Our target is a bacterial YCII-related domain-containing protein: MEFFCYHRDRPGSLPLREKLLEEHWSYMDRFSLIARGPTFGGDVLAGSVHIVDVPDAAAARAFAFDEPCYQAGAYRDVLVRRWRNVLGRTMWDFPGAGGHLVLGFGCGEPVDLQPVRADGLVAYGPLLSDDGSQWLGTAALVRSEDPAAVLSVDRYDAVEVHDWQPGGRR

Our starting antibody Fv, each chain numbered sequentially (H: heavy, L: light, target residues unprefixed): VH: QVQLVQSGAEVKKPGASVKVSCKASGYALHLYATGWFRQAPGQGLEWIGDILLFLGRINYNEIFKGKATMTADTSTNTAYMELSSLRSEDTAVYYCSRRDDETRGLYWGQGTLVTVSS VL: DIQMTQRPDSLSASVGDRVTMSCKSSQSLLDLFDKKNYLTWYQQKPGQPPKLLIYWASTRESGVPDRFSGSGSGTDFTFTISSLQPEDIATYYCQNSLTASSTFGQGTKVEIK

Computed backbone of the complex, before any changes:
Amino acid sequence: MEFFCYHRDRPGSLPLREKLLEEHWSYMDRFSLIARGPTFGGDVLAGSVHIVDVPDAAAARAFAFDEPCYQAGAYRDVLVRRWRNVLGRTMWDFPGAGGHLVLGFGCGEPVDLQPVRADGLVAYGPLLSDDGSQWLGTAALVRSEDPAAVLSVDRYDAVEVHDWQPGGRR
Amino acid sequence: QVQLVQSGAEVKKPGASVKVSCKASGYALHLYATGWFRQAPGQGLEWIGDILLFLGRINYNEIFKGKATMTADTSTNTAYMELSSLRSEDTAVYYCSRRDDETRGLYWGQGTLVTVSS
Amino acid sequence: DIQMTQRPDSLSASVGDRVTMSCKSSQSLLDLFDKKNYLTWYQQKPGQPPKLLIYWASTRESGVPDRFSGSGSGTDFTFTISSLQPEDIATYYCQNSLTASSTFGQGTKVEIK
């Protein structure tokens, strides 16, 4: 079962994240990741994407909360949502430079369950409630000059676009 | 006490290169983005690029790609910006900066005047 | 890239006057996550680097006199000096601090009559 986890940095978090880098990598090596990497607002570190395959929602929260940088206080919070891997692949199946994290938040009638355009997509899928019964939005990683165009923006309560780059050892 | 101290003024001929240094104190340079800007006489501020070494992140303004090269030396806590193939239009004050993580405001080095003349 | 347009290019006022200038961005500077407008105002005197006065559109930097203020949101921003002083002769810049390509307005030069 796949979950979208987005850890959001406190200001000035990077020295602590540097101190814990090997512990963080060793922690992540114990899990099956779909995608990962830091996000940015301008040139400022904003957070880290961790899309993970775990048995259930409780396992996803344990994954997100037991993470060494989270435990040490480098992150102010984490968003945890069930997520469906529409592309059926990992970011390592589509290697390349950085791109963008696109988050659409919404409720009600599902939209964008399948991507309209496939070019530049690294990861794509709906955000769901823990039991999968409610559509809560869409999360995508995309390499595009117009990243928001992967979503029907008018159909969401809010859409966020963050610079993203691949993270981890590789 | 964050402080950025830049190298001194330089006079160059067209076609030469120049390397401006920016020594940081009060913080670990590789853990924060260092920005570079220029300001031609009587004109506004122009973004050249930024570099965040720890995460391997380097961004250039498109017009400076191939012209400017940003590097840093963590052992001396010093950032560098090199301009190649200098032209008279490159005459400007060059600034390094550090961005605050919370406010995203810029704190500036004192500036380095680079004069390019025949 | 987000374009920043300042008005006016220059102005001349007497000591004690209220001075106002505008800054418009081609895209919203509102961060939807933290609900802050990442618009920053700087003062630059001749021969000096820019000095940060206002961040998040309306928050004064520590040590900046109360006569300096900022307002606005989204794409439209205003900077005000409530009572112009002789030491306020400078060029004032607004800056997009939302995105990596840190763009500045062309500046508003303030002079004393």
């Amino acid at each position: 079962m796949e979950f979208f986890c987005y850890h959001r940095d406190r200001p000035g978090s990077l020295p602590l994240r540097e101190k814990l880098l090997e512990e963080h990598w060793s922690y992540m090596d114990r899990f099956s990741l779909i995608a990962r990497g830091p996000t940015f607002g301008g040139d400022v570190l904003a957070g880290s994407v961790h899309i993970v395959d775990v048995p259930d929602a409780a396992a996803a929260r344990a994954f997100a909360f037991d993470e060494p940088c989270y435990q040490a206080g480098a992150y102010r919070d984490v968003l945890v949502r069930r997520w469906r891997n529409v592309l059926g692949r990992t970011m390592w199946d589509f290697p390349g430079a950085g791109g963008h994290l696109v988050l659409g938040f919404g409720c009600g009638e599902p939209v964008d369950l399948q991507p309209v355009r496939a070019d530049g997509l690294v990861a794509y899928g709906p955000l769901l409630s823990d039991d999968g019964s409610q559509w809560l939005g869409t999360a995508a990683l995309v390499r595009s000059e117009d990243p928001a165009a992967v979503l029907s923006v008018d159909r969401y309560d809010a859409v966020e676009v963050h610079d993203w780059q691949p993270g981890g050892r590789r | 006490q964050v402080q950025l101290v830049q190298s001194g003024a330089e006079v160059k001929k067209p076609g030469a290169s120049v390397k401006v240094s920016c020594k940081a104190s009060g913080y670990a340079l590789h853990l924060y983005a260092t920005g570079w800007f220029r300001q031609a006489p009587g004109q506004g501020l122009e973004w050249i690029g930024d570099i965040l070494l720890f995460l391997g992140r380097i961004n250039y303004n498109e017009i400076f790609k191939g012209k400017a090269t940003m590097t840093a030396d963590t052992s001396t806590n010093t950032a560098y910006m090199e301009l190649s193939s200098l032209r008279s239009e490159d005459t400007a004050v060059y600034y390094c900066s550090r961005r605050d993580d919370e406010t995203r405001g810029l704190y500036w080095g004192q500036g380095t005047l680079v004069t390019v003349s025949s | 890239d987000i374009q920043m347009t300042q008005r006016p290019d220059s102005l001349s006022a007497s000591v004690g006057d209220r001075v106002t200038m505008s800054c418009k961005s081609s895209q919203s500077l509102l961060d939807l996550f933290d609900k802050k407008n990442y618009l920053t105002w700087y003062q630059q005197k001749p021969g000096q680097p820019p000095k940060l006065l206002i961040y998040w559109a309306s928050t004064r930097e520590s040590g900046v006199p109360d006569r300096f203020s900022g307002s606005g949101s989204g794409t439209d921003f205003t900077f005000t000096i409530s009572s112009l002083q002789p030491e306020d002769i400078a060029t004032y810049y607004c800056q997009n601090s939302l995105t990596a390509s840190s763009t500045f307005g062309q500046g508003t030069k303030v002079e004393i009559k």

Nothing here is measured in a lab; every structure and every outcome is a computed prediction.

## Round 1: H:F54

The H:F54->Y variant is predicted to leave this binder far less able to bind the target. In CDR-H2, the phenylalanine rests against the target's helical residues L14, E18 and L21. Tyrosine adds only a hydroxyl, yet the antibody can no longer be placed reliably. Perhaps the loop, as it stands, cannot accommodate that polar tip.

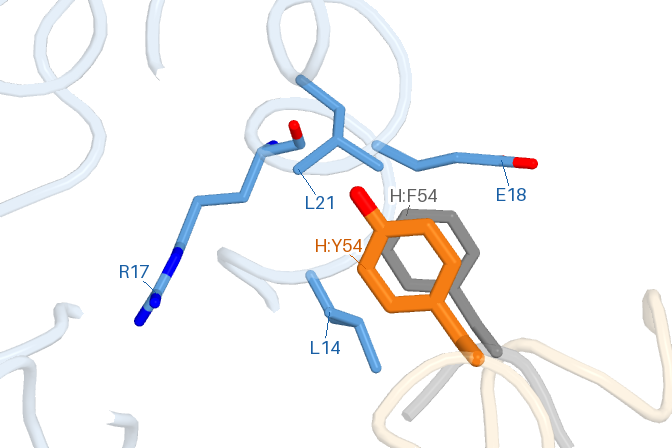
Here is H:F54->Y, with the old side chain gray, the new one orange, and target residues L14, R17, E18 and L21 blue. Each close-up shows one of several predicted models, with close polar atoms joined by dashes; the discussion ignores those that don't recur across predictions.

## Round 2: H:L55

I'd call H:L55->Q a heavy loser for predicted binding. This CDR-H2 leucine touches L14 and F40, while its backbone hydrogen-bonds to Q165. Glutamine yields no trustworthy complex, plausibly because an amide is a poor partner for two greasy side chains.

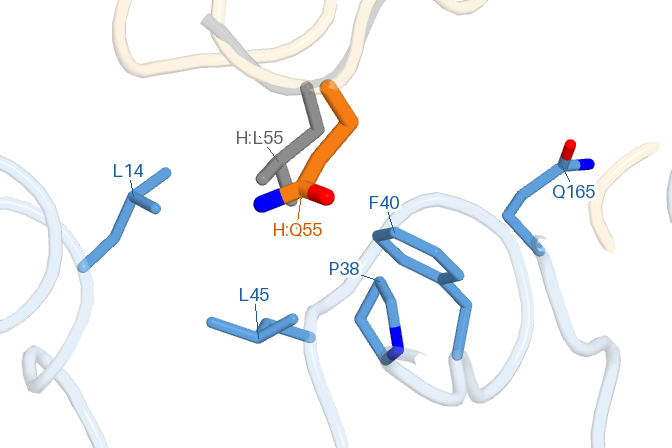
We see H:L55->Q beside the target's L14, P38, F40, L45 and Q165.

## Round 3: CDR-H1 and CDR-H3

Against the incumbent, still our starting design, H:H30->D + H:R99->K + H:R104->H loses badly on predicted affinity. Originally, H:H30 hydrogen-bonds to E18, H:R99 forms a salt bridge with D43, and H:R104 lies against G41 and V44. The variant has no convincing pose. An aspartate near E18 could be repelled, but we cannot separate the three changes.

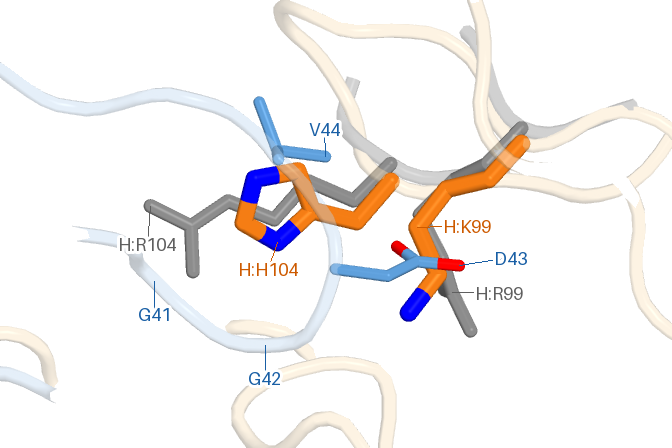
H:R99->K + H:R104->H is laid onto the earlier pose, by G41, G42, D43 and V44.

## Round 4: H:D101

H:D101->Y is expected to make the antibody much less able to bind. This CDR-H3 aspartate meets a target loop, touching P11 and hydrogen-bonding to the G12 backbone. With tyrosine, the placement becomes uncertain. I suspect a large ring fits poorly where a short polar group sat.

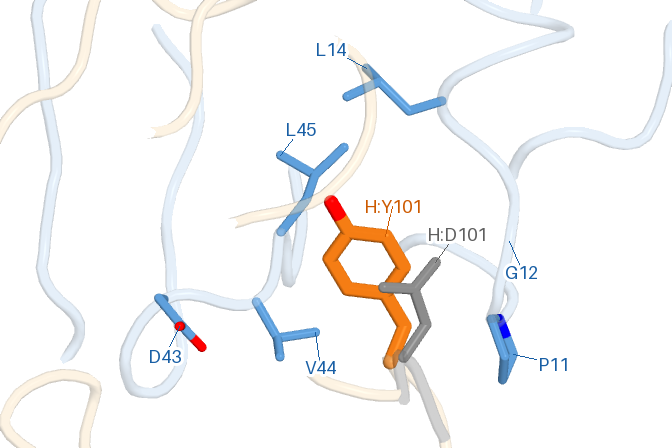
H:D101->Y is overlaid on the earlier pose, near P11, G12, L14 and V44.

## Round 5: L:F33

I'd call L:F33->Q a winner for predicted binding. In CDR-L1, the phenylalanine simply leans on R8 and E160. Glutamine keeps contact with R8 and hydrogen-bonds to Y6, H162 and the A46 backbone. An amide can both donate and accept hydrogen bonds, which probably suits these polar strands. Although H:D101 loses its hold on P11 and G12, this variant becomes the incumbent.

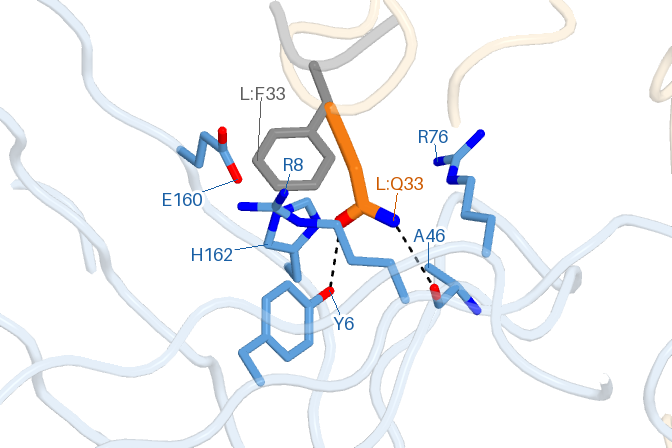
L:F33->Q appears among Y6, R8, A46, R76, E160 and H162.

## Round 6: H:F54 in a new background

Against the new incumbent, H:F54->Y loses by a wide margin on modelled affinity. Phenylalanine's contacts with L14, E18 and L21 again give way to an uncertain complex. The light-chain improvement evidently does not rescue this change.

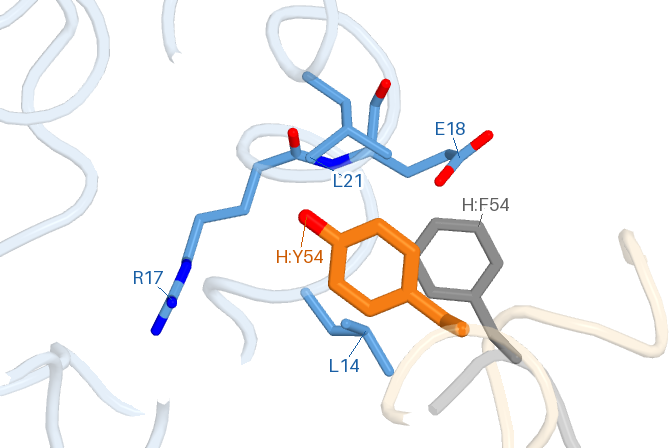
H:F54->Y is shown with L14, R17, E18 and L21.

## Round 7: H:L52

The H:L52->F variant is predicted to bind far less well. Leucine at this CDR-H2 position touches L14, and with phenylalanine no dependable pose emerges. Both are hydrophobic, so the trouble may be how the larger ring fits among its present neighbours.

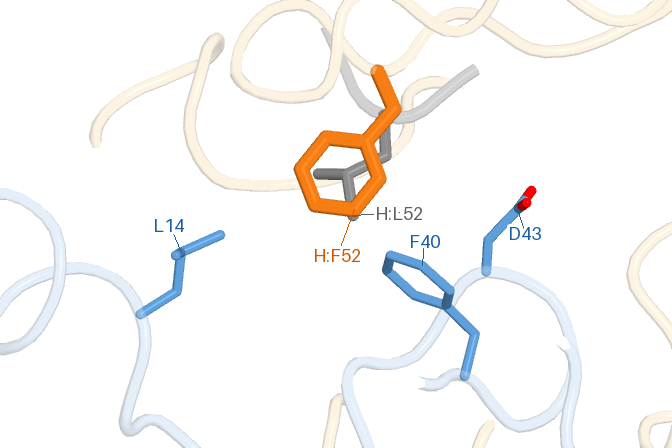
Here we have H:L52->F with L14, F40 and D43.

## Round 8: H:F54 and leucine

I'd call H:F54->L a big loser for computed binding. We trade the ring lying on L14, E18 and L21 for a smaller, branched side chain, and get no reliable arrangement. That suggests hydrophobicity alone is insufficient, and that this helix prefers a broad aromatic face.

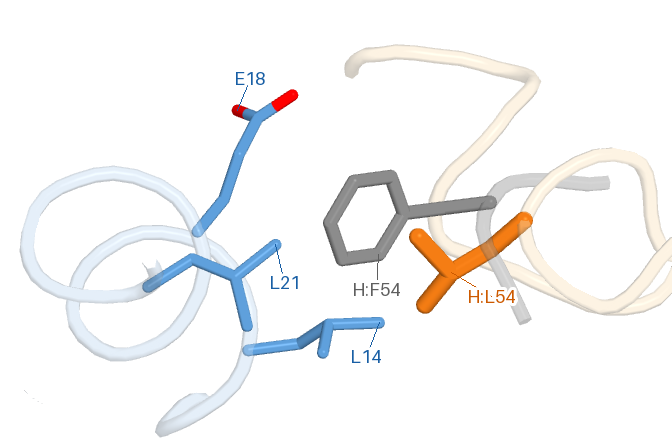
H:F54->L is placed on the earlier pose, beside L14, E18 and L21.

## Round 9: H:R57

Against the incumbent, H:R57->V falls far behind on predicted affinity. This CDR-H2 arginine is busy: it contacts F40 and Q165, hydrogen-bonds to the G42 backbone and forms a salt bridge with D163. Valine has neither the reach nor the charge, which likely explains why no credible complex appears.

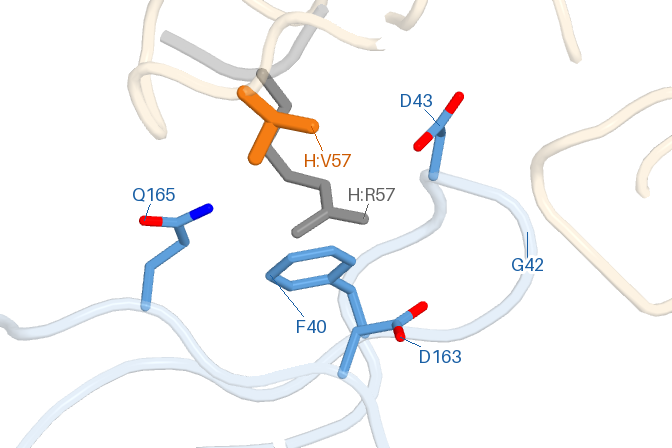
H:R57->V is drawn with F40, G42, D43, D163 and Q165.

## Round 10: CDR-H2 and CDR-H3

H:L52->F + H:R57->L + H:R104->H is expected to weaken binding greatly. The original residues touch L14, pair with D163, and cover G41 and V44, respectively. The variant cannot be positioned with confidence. Removing two arginines near an acidic surface may hurt, but remember that H:L52->F already fares badly alone.

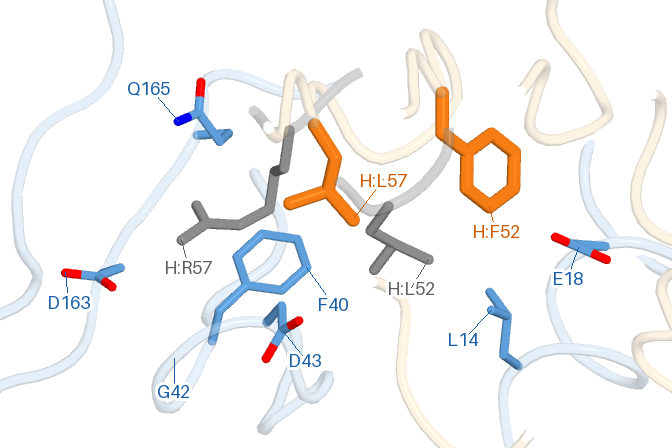
We see H:R57->L + H:L52->F near L14, F40, D43 and D163.

## Round 11: Along CDR-H2

I'd call H:L52->F + H:F54->Y + H:L55->Y a big winner for predicted binding. H:F52 keeps L14 and adds F40 and D43. H:Y54 stays on L14 and E18 but lets go of L21. H:Y55 retains the leucine's contacts and extends to P38 and L45. Elsewhere, the D43 salt bridge passes from H:R99 to H:R57, while H:D101 and H:R104 gain hydrogen bonds to the backbones of G12 and G41.

Notice that two of these changes do very poorly alone. My reading is that the three rings settle together over the hydrophobic patch, but we never see H:L55->Y by itself, so the credit belongs to the set. All three carry forward.

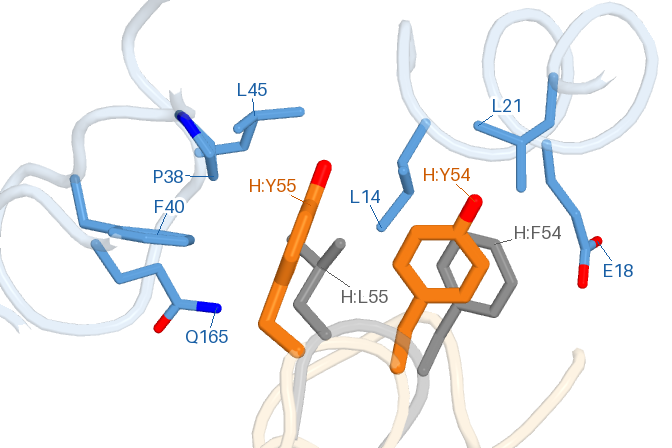
H:L55->Y + H:F54->Y appears with L14, E18, L21, P38, F40, L45 and Q165.

## Round 12: CDR-H2 and CDR-L1

Against that incumbent, H:F52->R + H:R57->Q + L:D34->N loses heavily on computed affinity. Beforehand, H:F52 lies on L14, F40 and D43, H:R57 pairs with D43 and D163, and L:D34 just grazes R76. Afterwards there is no pose we can trust. Putting charge on the hydrophobic patch and removing it beside the acids are both plausible causes.

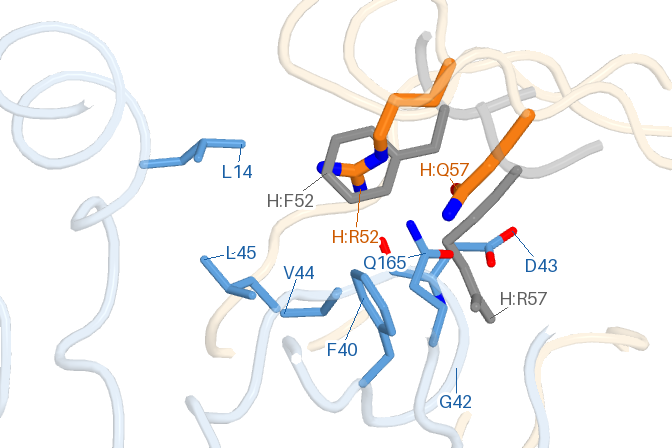
H:R57->Q + H:F52->R is superimposed on the earlier pose, by L14, F40, D43 and Q165.

## Round 13: Across the heavy chain

The H:L31->N + H:R57->I + H:R104->Q variant is predicted to be far less able to bind. In the incumbent, H:L31 of CDR-H1 nestles against L14, P15 and E18, H:R57 makes its salt bridges, and H:R104 holds G41 and V44. The variant's placement is unresolved. It gives up both hydrophobic surface and positive charge, and either could matter.

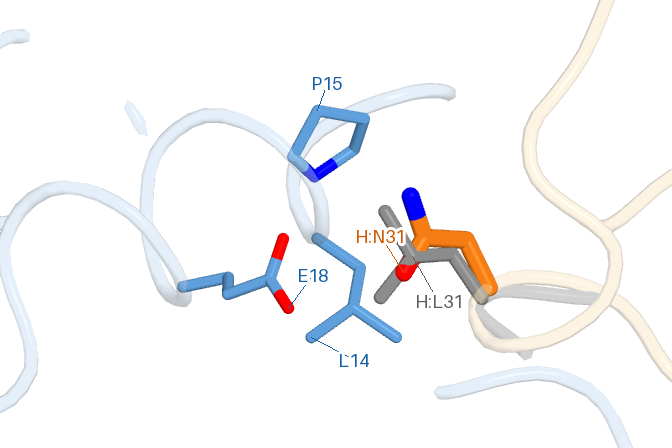
H:L31->N is laid onto the earlier pose, beside L14, P15 and E18.

## Round 14: H:A33

I'd call H:A33->H a major loser for modelled binding. This CDR-H1 alanine only brushes D43, and histidine does little more, skimming D43 and V44. Elsewhere, H:H30 loses its hydrogen bond to E18 and H:F52 leaves F40, although contacts form at G12 and G42 and H:D50 escapes the like charge of D43. The added bulk may shift the antibody away from more valuable contacts.

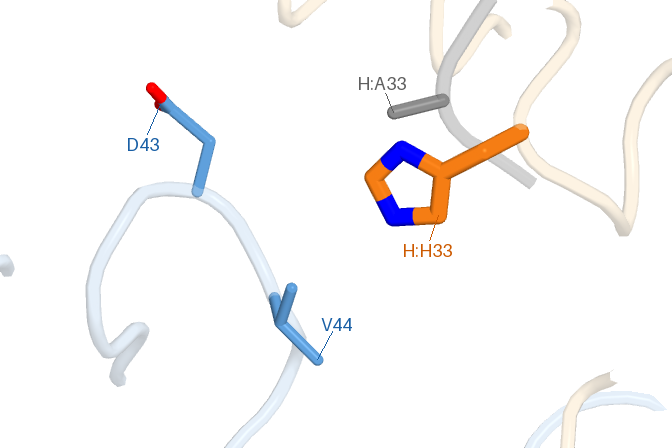
Here is H:A33->H with D43 and V44.

## Round 15: L:Y38

Against the incumbent, L:Y38->L wins on predicted affinity. Neither residue at this CDR-L1 position makes a lasting contact with the target. H:R99 recovers its salt bridge to D43 and H:D101 returns to P11, while H:F52, H:R57 and H:N59 give up interactions with D43. The effect is presumably indirect, and the contacts don't really explain it. We keep the change.

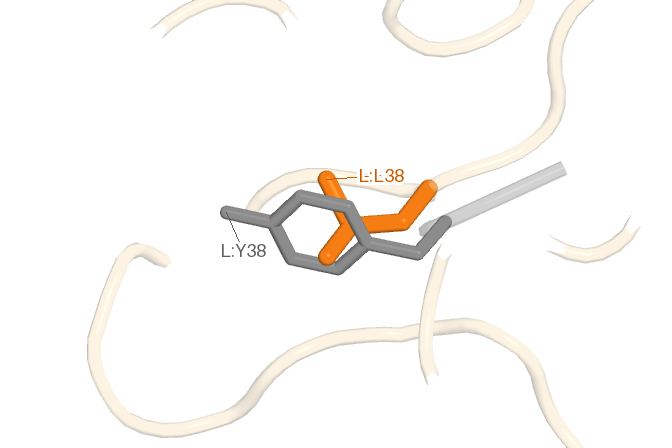
L:Y38->L is shown with no target residue close enough to draw.

## Round 16: Both chains

H:F52->L + H:R104->Y + L:Q33->F is expected to leave the antibody much less able to bind. H:L52 only skims L14 and F40, where the ring sat firmly, and H:Y104 has just glancing contact with P11 and the arginine's partner, V44. L:F33 leans on R8 and R76 but lacks glutamine's hydrogen bonds to Y6, A46 and H162. H:H30 and H:R99 also lose packing. The damage looks widespread, so I can't blame one change, and the incumbent stays.

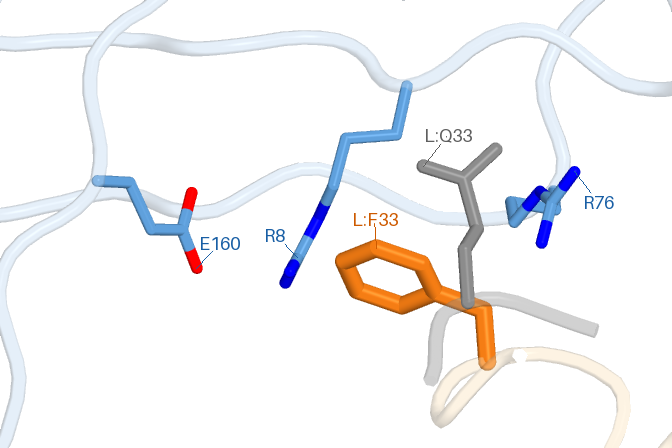
L:Q33->F is shown by R8, R76 and E160, with the old binder laid onto the new pose.

## What the predictions favor

Our best design comes from round 15 and is predicted to bind far better than the start. It carries H:L52->F + H:F54->Y + H:L55->Y + L:F33->Q + L:Y38->L.

Here is its sequence: VH: QVQLVQSGAEVKKPGASVKVSCKASGYALHLYATGWFRQAPGQGLEWIGDIFLYYGRINYNEIFKGKATMTADTSTNTAYMELSSLRSEDTAVYYCSRRDDETRGLYWGQGTLVTVSS VL: DIQMTQRPDSLSASVGDRVTMSCKSSQSLLDLQDKKNLLTWYQQKPGQPPKLLIYWASTRESGVPDRFSGSGSGTDFTFTISSLQPEDIATYYCQNSLTASSTFGQGTKVEIK

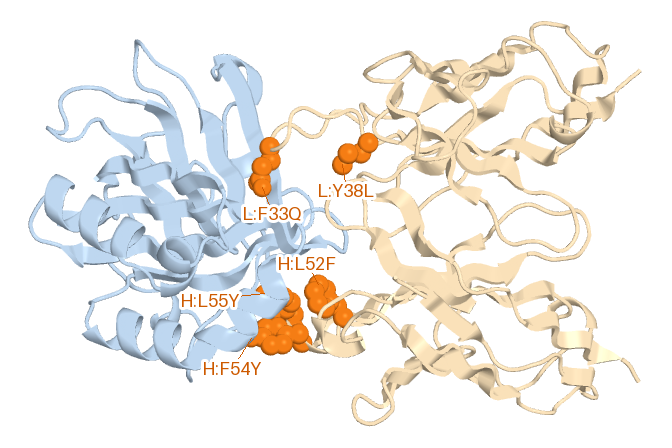
The whole final complex has the target pale blue, the binder pale orange, and side chains that differ from the start as orange spheres.

So what does this target want? The predictions favor aromatic cover over the patch around L14 and F40, supplied jointly by H:F52, H:Y54 and H:Y55, with H:L31 alongside on the helix. At the polar site around Y6 and H162, they prefer glutamine at L:33 to phenylalanine. The best design also keeps arginines at H:57 and H:99, facing D163 and D43, and at H:104 against V44, though only H:57 is tested alone. Away from the contact surface, leucine is favored over tyrosine at L:38.

The predictions argue against bulk at H:33 or H:101, an amide at H:55, and losing the ring at H:54 or the arginine at H:57. Above all, they favor treating CDR-H2 as a unit, because side chains that lower predicted affinity one at a time can belong to the best combination.